# Reading a Minibinder Interface, Mutant by Mutant

The target is 2'-5'-oligoadenylate synthetase 1 domain-containing protein, from Amniota.

Target sequence: MIHWFKTSFANSTEENKFPRLPSSYTVELLTIHLWELAGKPLLFSLVQGMRAVLKLLVRYAEIEVVWHRHYHPKFPIFVKVKQKHTRPFILDPANPTVNVCDTCNAWDEVALVARHSLLKPLFSGVRAEPPWLFTDDW

Starting binder sequence: MKSIKDMTDEELEELARKIVRVALSDDGDSGAEAVKILEKYSPSDDQPGEVSLKLMHPLFKVLMKAS

Structure prediction before any mutation:
């Protein structure tokens, strides 16, 4: 089941004819990124975490994730990678020359789903709480 | 109740489908039910934060597919 939508798109030789949703790996890295931005909280509401991810996906064009543990900020290649990639970009921590977001060509549709999801009753009365207060500006 | 750390990937995805089905309802009572389910699996003294993140991944994937 987990590989089904990835397998469906990965087996296509006509990439431009089918929407490509974000890979499972892209979603995982994004979720970890937001958890780290919140300070790696030991205790947090999953509703708040889901809301934070959805709010970031609405703003997908502003996503820039690099993993400082694996890159030294002084390296010229780091600057070049950041300048060369379109937004969104999330660099693969295992291979810093790869933007994992490149597998998706449907970011506008992802943002639309995120926007509509935020209007549902699960989220419509939810306000950001610590440690997620930084998402209130989103 | 089975802990997230003891769930298989398939069990997590089935739980995610249940939550998303309720979460996408326009009914306010369904929204409140989805909150109750999600808070059950949120981090606690017995469950580290990174373990609870495991549920977020399938929740998001199911949500994107439902649209």
């Amino acid at each position: 089941m987990i590989h089904w939508f990835k397998t469906s798109f990965a087996n296509s030789t006509e990439e431009n004819k089918f929407p490509r949703l974000p890979s499972s790996y892209t979603v995982e890295l994004l979720t970890i990124h937001l958890w780290e931005l919140a300070g790696k909280p030991l205790l947090f509401s999953l509703v708040q975490g889901m809301r934070a991810v959805l709010k970031l996906l609405v703003r997908y064009a502003e996503i820039e994730v690099v993993w400082h543990r694996h890159y030294h900020p002084k390296f010229p290649i780091f600057v070049k990678v950041k300048q060369k990639h379109t937004r969104p970009f999330i660099l693969d921590p295992a291979n810093p020359t790869v933007n994992v977001c490149d597998t998706c060509n449907a970011w506008d549709e992802v943002a639309l789903v995120a926007r509509h999801s935020l209007l549902k009753p699960l989220f419509s009365g939810v306000r950001a709480e610590p440690p997620w207060l930084f998402t209130d500006d989103w | 109740m089975k802990s997230i750390k003891d769930m298989t990937d398939e069990e997590l995805e089935e739980l995610a489908r249940k939550i998303v089905r309720v979460a996408l309802s326009d009914d306010g009572d369904s929204g409140a039910e989805a909150v109750k389910i999600l808070e059950k699996y949120s981090p606690s003294d017995d469950q580290p934060g990174e373990v609870s993140l495991k549920l977020m991944h399938p929740l998001f994937k199911v949500l994107m597919k439902a649209s």

Every structure and every outcome below is computed by a model; none has been measured in an experiment.

## Helix 2, the strand, and the middle of helix 3

The parent, meaning the best design so far, is at first the starting binder. Does the double mutation E39->K with P43->S leave its binding affinity intact? E39 sits on the binder's helix 2 and hydrogen-bonds to the target's S45. P43, on the short strand that follows, rests against the target's L43 and F44.

Prediction: No, modelled affinity drops, and the parent stays as it is. The model doesn't settle on a trustworthy pose for this mutant, so its new contacts can't be read. One plausible factor is that serine, smaller and more polar than proline, covers the greasy L43 and F44 less well. The two mutations arrive together, so neither can be blamed alone.

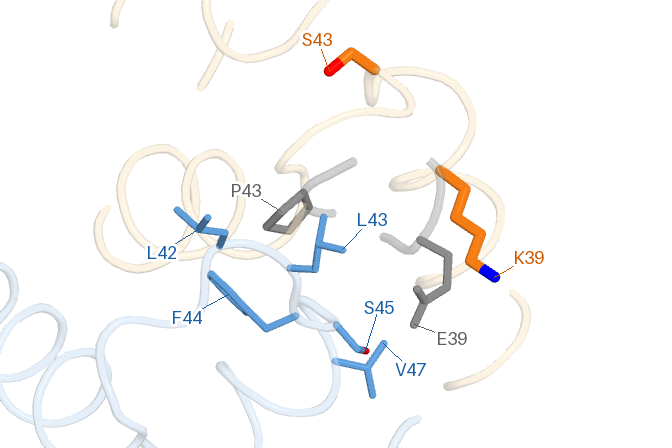
Close-up of P43->S and E39->K, with the mutant laid onto the parent's pose: old side chains gray, new ones orange, and target residues L42, L43, F44, S45 and V47 blue. In every panel, a dashed line is a polar contact in that particular model; the discussion ignores those that don't recur across predictions.

Hey, H57->S on the binder's helix 3: good idea or bad idea for binding? In the parent, H57 lies against the target's E28 and T31.

Prediction: Good idea; computed affinity rises, and S57 joins the parent. The new serine side chain hydrogen-bonds to the backbone of the target's S24. Elsewhere, the binder's S42 no longer rests against the target's S45. The likely reason is that a small polar side chain suits this spot, with the new hydrogen bond making up for the lost bulk of histidine.

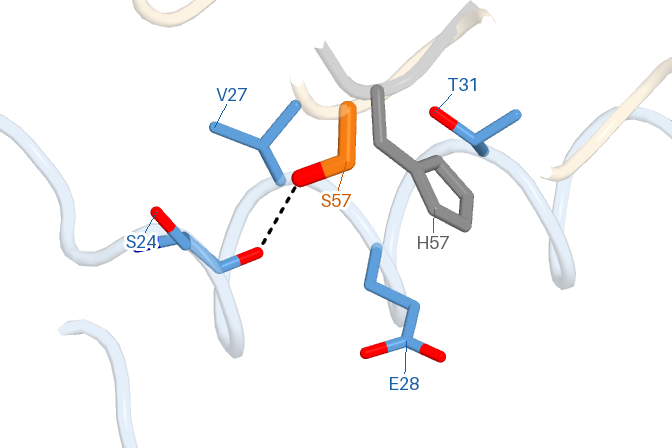
Close-up of H57->S beside target residues S24, V27, E28 and T31.

## The loop after helix 1, and the strand again

Say we engineer D26->I, L38->Y and K65->Q into the binder together. Gain, loss, or no real change in binding? D26, in the loop after helix 1, forms a salt bridge with the target's K120. L38, on helix 2, nestles among the target's L46, V47, M50 and L122. K65, near the end of helix 3, only just reaches the target's L21.

Prediction: Loss, and a large one, so the parent is unchanged. The modelled pose shifts. I26 has no lasting contact with the target, Y38 keeps only L46, and Q65 grazes the target's I2. The binder's S42 also loses its hydrogen bond to the backbone of L46. Uncharged isoleucine cannot pair with K120, which probably hurts, but three mutations share this result.

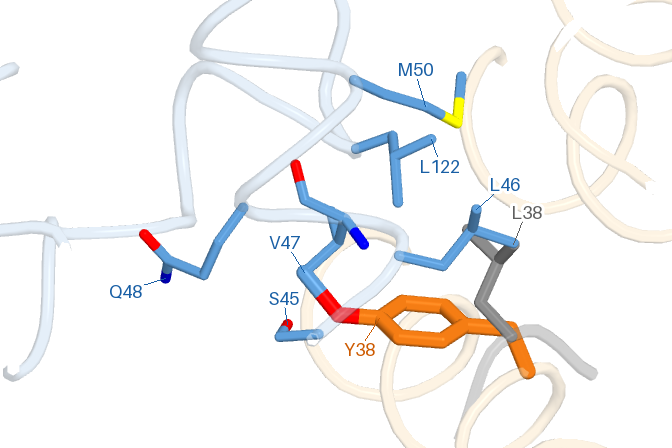
Close-up of L38->Y beside target residues S45, L46, V47, Q48, M50 and L122.

Would the D27->P mutant be preferred over the parent for engaging the target? D27 is next door to D26 in the same loop, and comes only loosely near the target's P121.

Prediction: No, the parent is the better predicted binder and is kept. P27 itself has no steady contact, but its neighbors change: D26 loses its salt bridge with the target's K120, and L24 loses the hydrogen bond its backbone makes to that same lysine. Proline restricts the backbone, so it may disturb the loop that holds these two contacts in place.

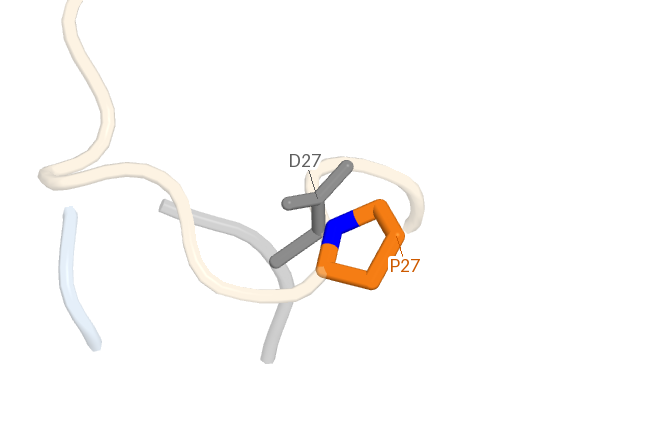
Close-up of D27->P, where no target residue is close enough to be drawn.

Does pairing S42->L with P43->Q on the strand leave the affinity intact? The side chain of S42 hydrogen-bonds to the backbone of the target's L46, while P43 covers the target's L43 and F44.

Prediction: No, expected affinity falls, and the parent remains. Neither L42 nor Q43 keeps a steady contact with the target. The binder's L38 also gives up the target's V47, M50 and L122. Leucine's side chain cannot hydrogen-bond, which likely accounts for the lost link to L46, though the share of each mutation in the outcome is unknown.

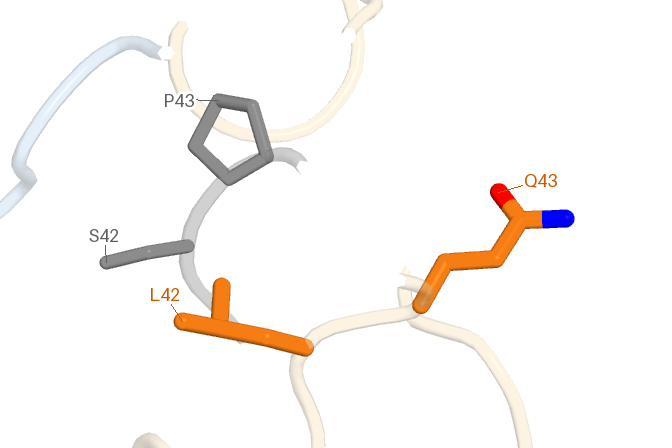
Close-up of P43->Q and S42->L, with the old binder laid onto the new pose and no target residue close enough to be drawn.

## Both ends of helix 3, and the faces of helices 1 and 2

Hey, P48->A plus F60->R: good idea or bad idea for binding? P48 sits in the loop just before helix 3, loosely near the target's L42. F60, further along that helix, is surrounded by the target's V27, M50, V53 and L54.

Prediction: Bad idea; modelled binding drops a long way, and the parent stands. No reliable pose emerges, so the new contacts stay unknown. The likeliest problem is arginine's positive charge, which is a poor match for a pocket lined by greasy side chains. Still, P48->A is never separated from it.

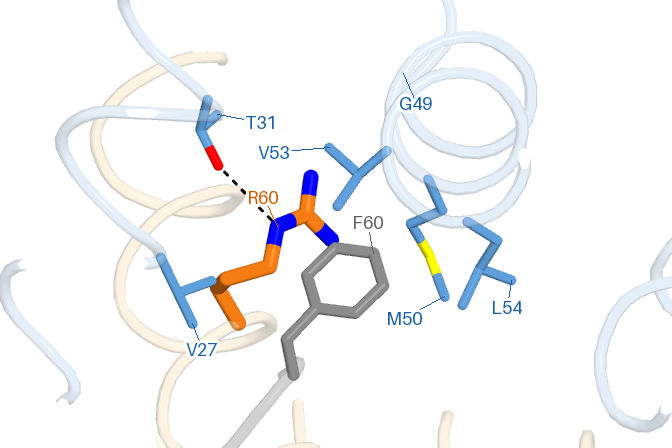
Close-up of F60->R beside target residues V27, T31, G49, M50, V53 and L54.

Say we engineer A34->H, K61->L and K65->Y into the binder. Gain, loss, or no real change? A34, on helix 2, sits against the target's L122. K61 and K65, on helix 3, come only loosely near the target's S24 and L21 respectively.

Prediction: Loss, again a large one, and the parent carries on. The model gives no dependable pose to inspect. Histidine is much bulkier than alanine, so crowding beside L122 may contribute, but the three mutations cannot be told apart here.

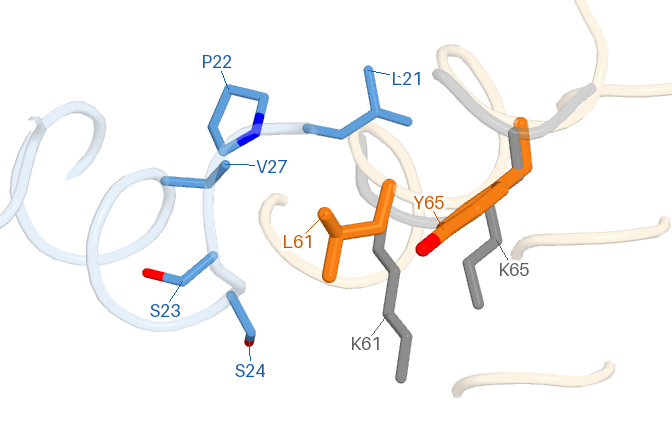
Close-up of K61->L and K65->Y beside target residues L21, P22, S23, S24 and V27.

Would a mutant with D26->S and S52->T be preferred over the parent? D26 holds its salt bridge with the target's K120. S52, early in helix 3, sits at the edge of contact with the target's L46.

Prediction: No, the parent is predicted to bind better, and it is retained. S26 comes only loosely near the target's P121, while T52 gains a contact with the target's F44. The binder's S42 loses its hydrogen bond to the backbone of L46. Serine carries no charge to pair with K120, a likely cost that the new threonine contact doesn't cover.

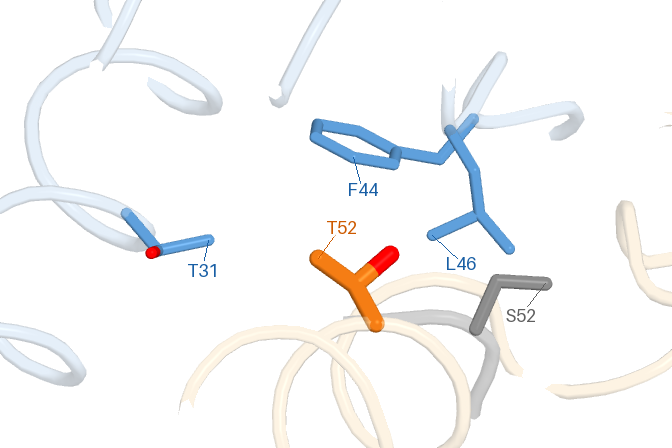
Close-up of S52->T beside target residues T31, F44 and L46.

Does A23->R, made together with S44->A, leave the affinity intact? A23, on helix 1, lies loosely near the target's K120 and L122. S44, on the strand, is similarly loose against the target's L43.

Prediction: No, computed affinity drops sharply, and the parent is untouched. The pose is too uncertain to give new contacts. Arginine and K120 are both positively charged, so repulsion is a fair guess, with the caveat that S44->A changes at the same time.

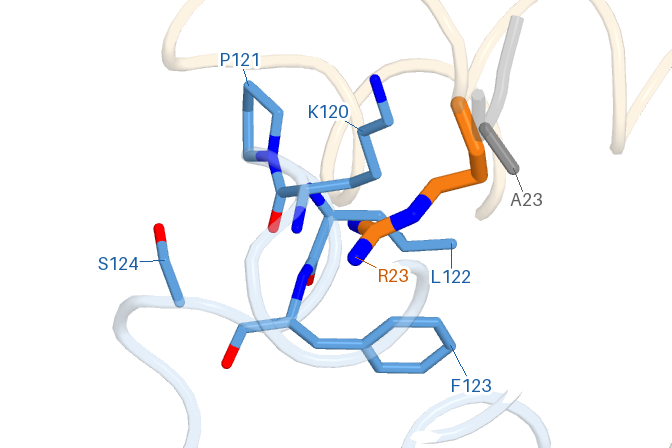
Close-up of A23->R, with the mutant laid onto the parent's pose, beside target residues K120, P121, L122, F123 and S124.

## The greasy face of helix 3, and its helix 2 neighbors

Hey, M56->L: good idea or bad idea for binding? M56 is mid-helix 3 and touches the target's T31, L46, G49 and M50.

Prediction: Good idea; expected affinity rises, and L56 enters the parent. Leucine keeps T31, L46 and M50, giving up only G49. Nearby, the binder's L53 gains the target's T31 and I32 but loses F44. Leucine is less flexible than methionine, so it may pay less to be held still in a greasy pocket.

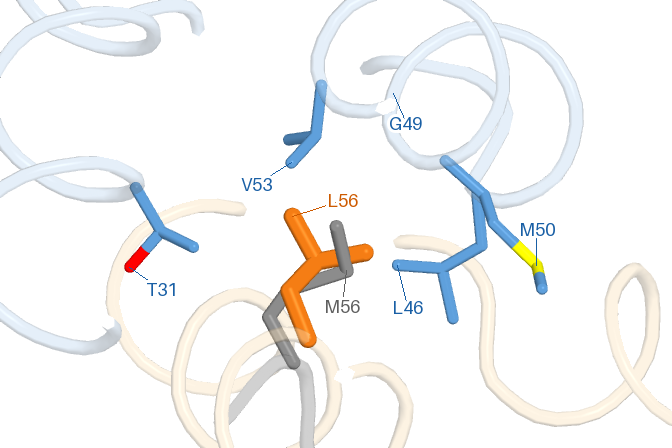
Close-up of M56->L beside target residues T31, L46, G49, M50 and V53.

Say we engineer G49->V into the binder, at the start of helix 3. Gain, loss, or no real change? The binder's G49 shares a backbone-to-backbone hydrogen bond with the target's L42.

Prediction: No real change, so the parent keeps its glycine. V49 loses that hydrogen bond but now leans on the target's W35, L42 and F44. The binder's E50 lets go of W35. The new greasy contact probably just balances what is lost.

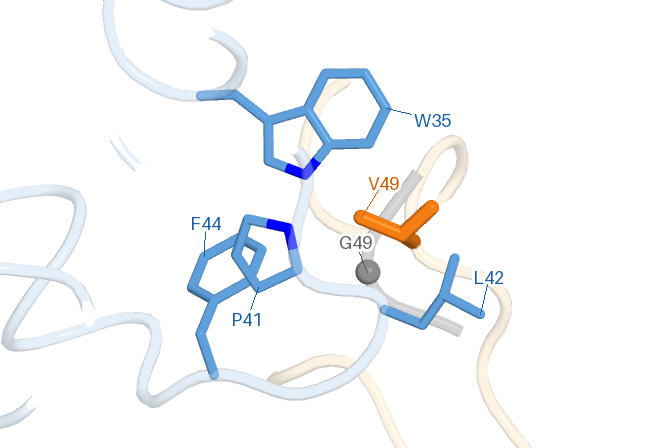
Close-up of G49->V beside target residues W35, P41, L42 and F44.

Would the Y41->F mutant be preferred over the parent? Y41, at the end of helix 2, lies at the fringe of contact with the target's L46.

Prediction: No, the parent is the stronger modelled binder and stays. F41 is just as loosely placed near L46. The mutation removes only a hydroxyl group, and the contacts don't explain why that matters.

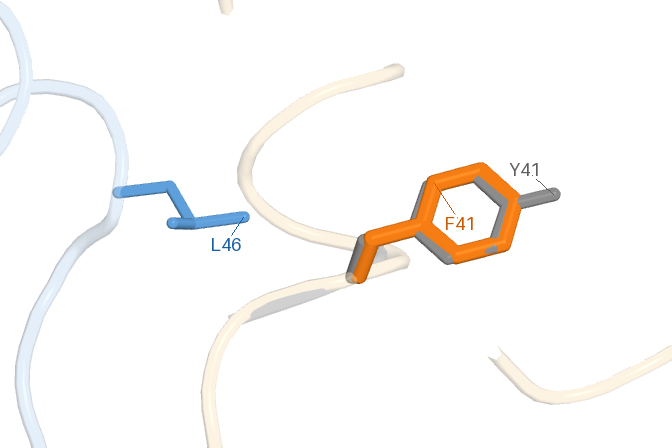
Close-up of Y41->F beside target residue L46.

Does V35->A on helix 2, together with M64->L near the end of helix 3, leave the affinity intact? V35 touches the target's V47 and L122, and M64 touches L21 and V110.

Prediction: No, predicted affinity actually increases, and both mutations are carried forward. A35 is now only loosely near V47 and L122, but its neighbor A34 settles against L122. L64 gives up L21 and meets the target's P22, V110 and V113. A smaller residue 35 may leave more room for A34, while leucine still suits the greasy patch at 64. Which mutation helps more is unknown.

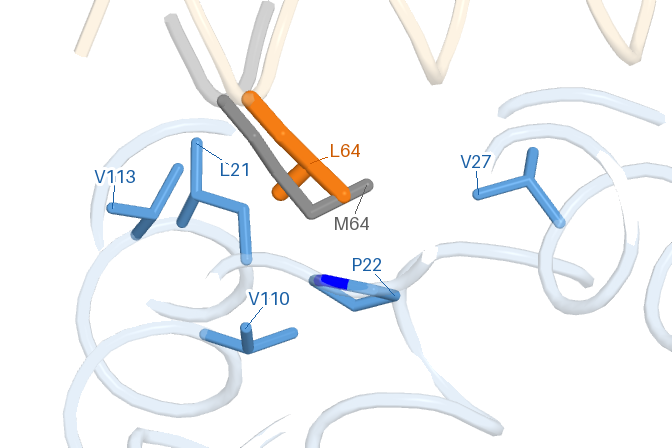
Close-up of M64->L beside target residues L21, P22, V27, V110 and V113.

## Along helix 3, from its first turn to K61

Hey, K61->T: good idea or bad idea? K61 now rests against the target's S24.

Prediction: Neither, really; modelled binding holds steady, and the parent keeps its lysine. T61 sits loosely near S24 and V27. The lysine contact seems to be worth little here, since a shorter, uncharged side chain does about as well.

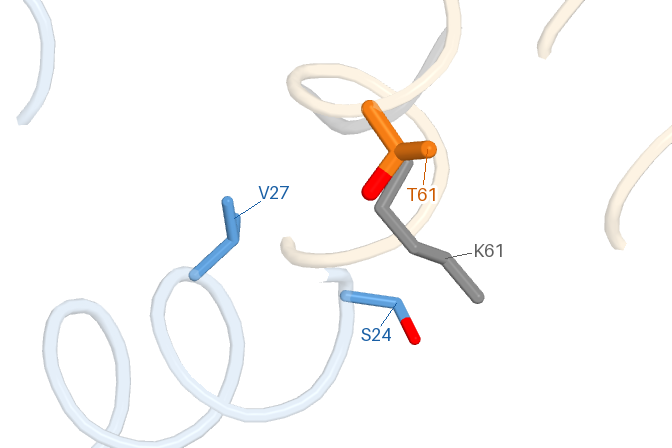
Close-up of K61->T beside target residues S24 and V27.

Say we engineer A35->L, L38->I and L53->D together. Gain, loss, or no real change? A35 is loosely near the target's V47 and L122, L38 touches L46, V47 and L122, and L53, on helix 3, touches T31, I32 and W35.

Prediction: Loss, and a large one; the parent is kept. The pose shifts. L35 has no steady contact, I38 keeps only L46, and D53 hovers near the target's F44. Putting a negative charge among greasy residues is probably costly, but the other two mutations may also contribute.

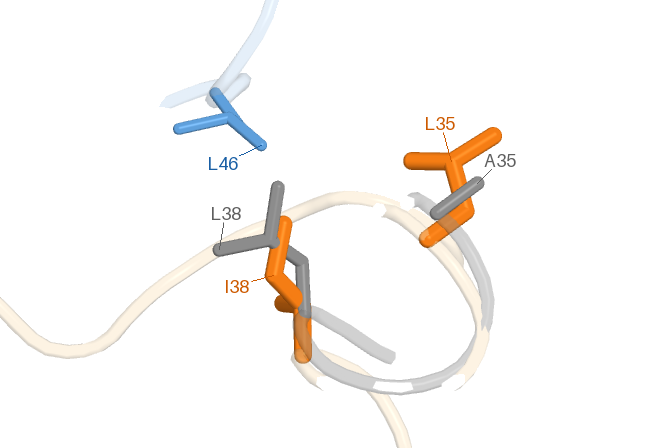
Close-up of L38->I and A35->L, with the old binder laid onto the new pose, beside target residue L46.

Would a mutant with G49->V, P58->T and K61->T be preferred over the parent? G49 has its backbone hydrogen bond with the target's L42, P58 has no steady contact, and K61 rests on S24.

Prediction: Yes, it is expected to bind better, and all three mutations join the parent. V49 leans on the target's W35, L42 and F44, T61 stays loosely near S24 and V27, and T58 touches nothing steadily. The binder's L56 also gains the target's G49 and V53. Proline fits poorly inside a helix, so P58->T may help the binder hold its shape, but it is never tested alone.

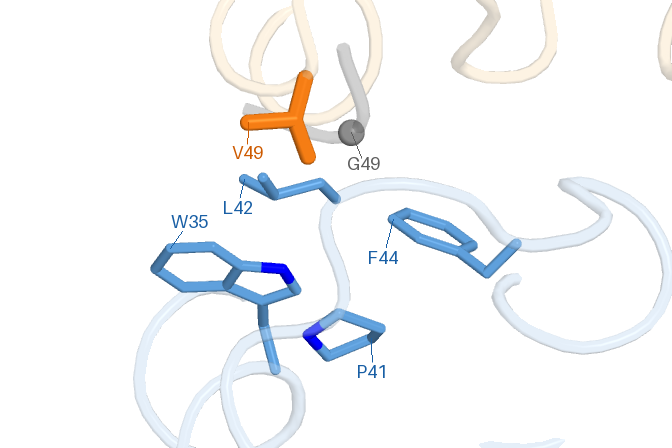
Close-up of G49->V beside target residues W35, P41, L42 and F44.

Does Q47->N, in the loop before helix 3, leave the affinity intact? Q47 has no steady contact with the target.

Prediction: Yes, computed affinity is intact, and the parent doesn't change. N47 has no steady contact either. Swapping one polar side chain for a similar, shorter one away from the target plausibly costs little.

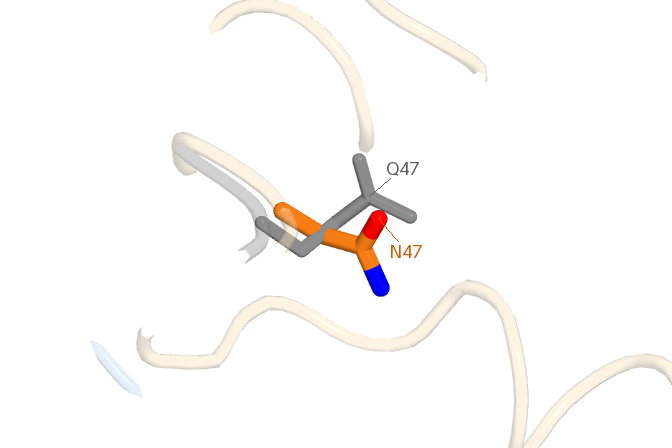
Close-up of Q47->N, where no target residue is close enough to be drawn.

Hey, S57->W: good idea or bad idea for binding? S57 now sits against the target's V27, E28 and T31.

Prediction: Neither; modelled binding is about the same, and S57 stays. W57 keeps all three contacts and adds the target's I32, while the binder's L56 loses V53. The extra aromatic surface seems to bring no net benefit.

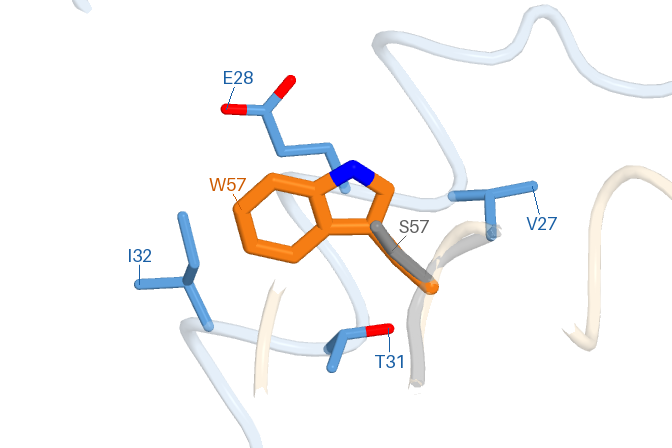
Close-up of S57->W beside target residues V27, E28, T31 and I32.

The best design overall is therefore the parent that carries H57->S, M56->L, V35->A, M64->L, G49->V, P58->T and K61->T. It is predicted to be far better than the starting binder, with a confidently modelled interface.

Final binder sequence: MKSIKDMTDEELEELARKIVRVALSDDGDSGAEAAKILEKYSPSDDQPVEVSLKLLSTLFTVLLKAS

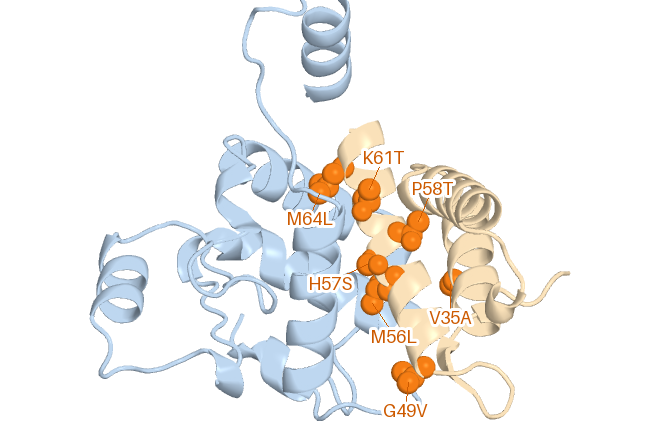
The whole final complex, with the target pale blue, the binder pale orange, and the side chains that differ from the start shown as orange spheres.

## What this target wants from a binder

The predictions favor a greasy face on helix 3. V49, L53, L56, F60 and L64 run along it and meet target residues such as W35, F44, L46, M50, V53 and V110. Leucine at 56 has the clearest support, because that mutation is tested alone. Charge at 53 or 60 appears only in mutants that do much worse, always beside other mutations, so it is best avoided with that doubt in mind. Position 57 is more forgiving: serine beats histidine, and tryptophan matches serine.

On helix 2, the predictions favor small residues at 34 and 35 and leucine at 38, close to the target's L122. Larger side chains at 34 and 35, and tyrosine or isoleucine at 38, occur only in combinations that lose badly. Y41 is worth keeping, even though its contacts don't say why.

Near the target's K120, an aspartate at 26 is favored for its salt bridge, and proline at 27 is best avoided. On the strand, S42 and P43 look worth keeping for their links to L46 and F44, though their replacements are never tried singly.

Last, valine at 49 and threonine at 61 each make little difference alone, yet they belong to a winning trio with threonine at 58. The trio is what the predictions support, not any one member.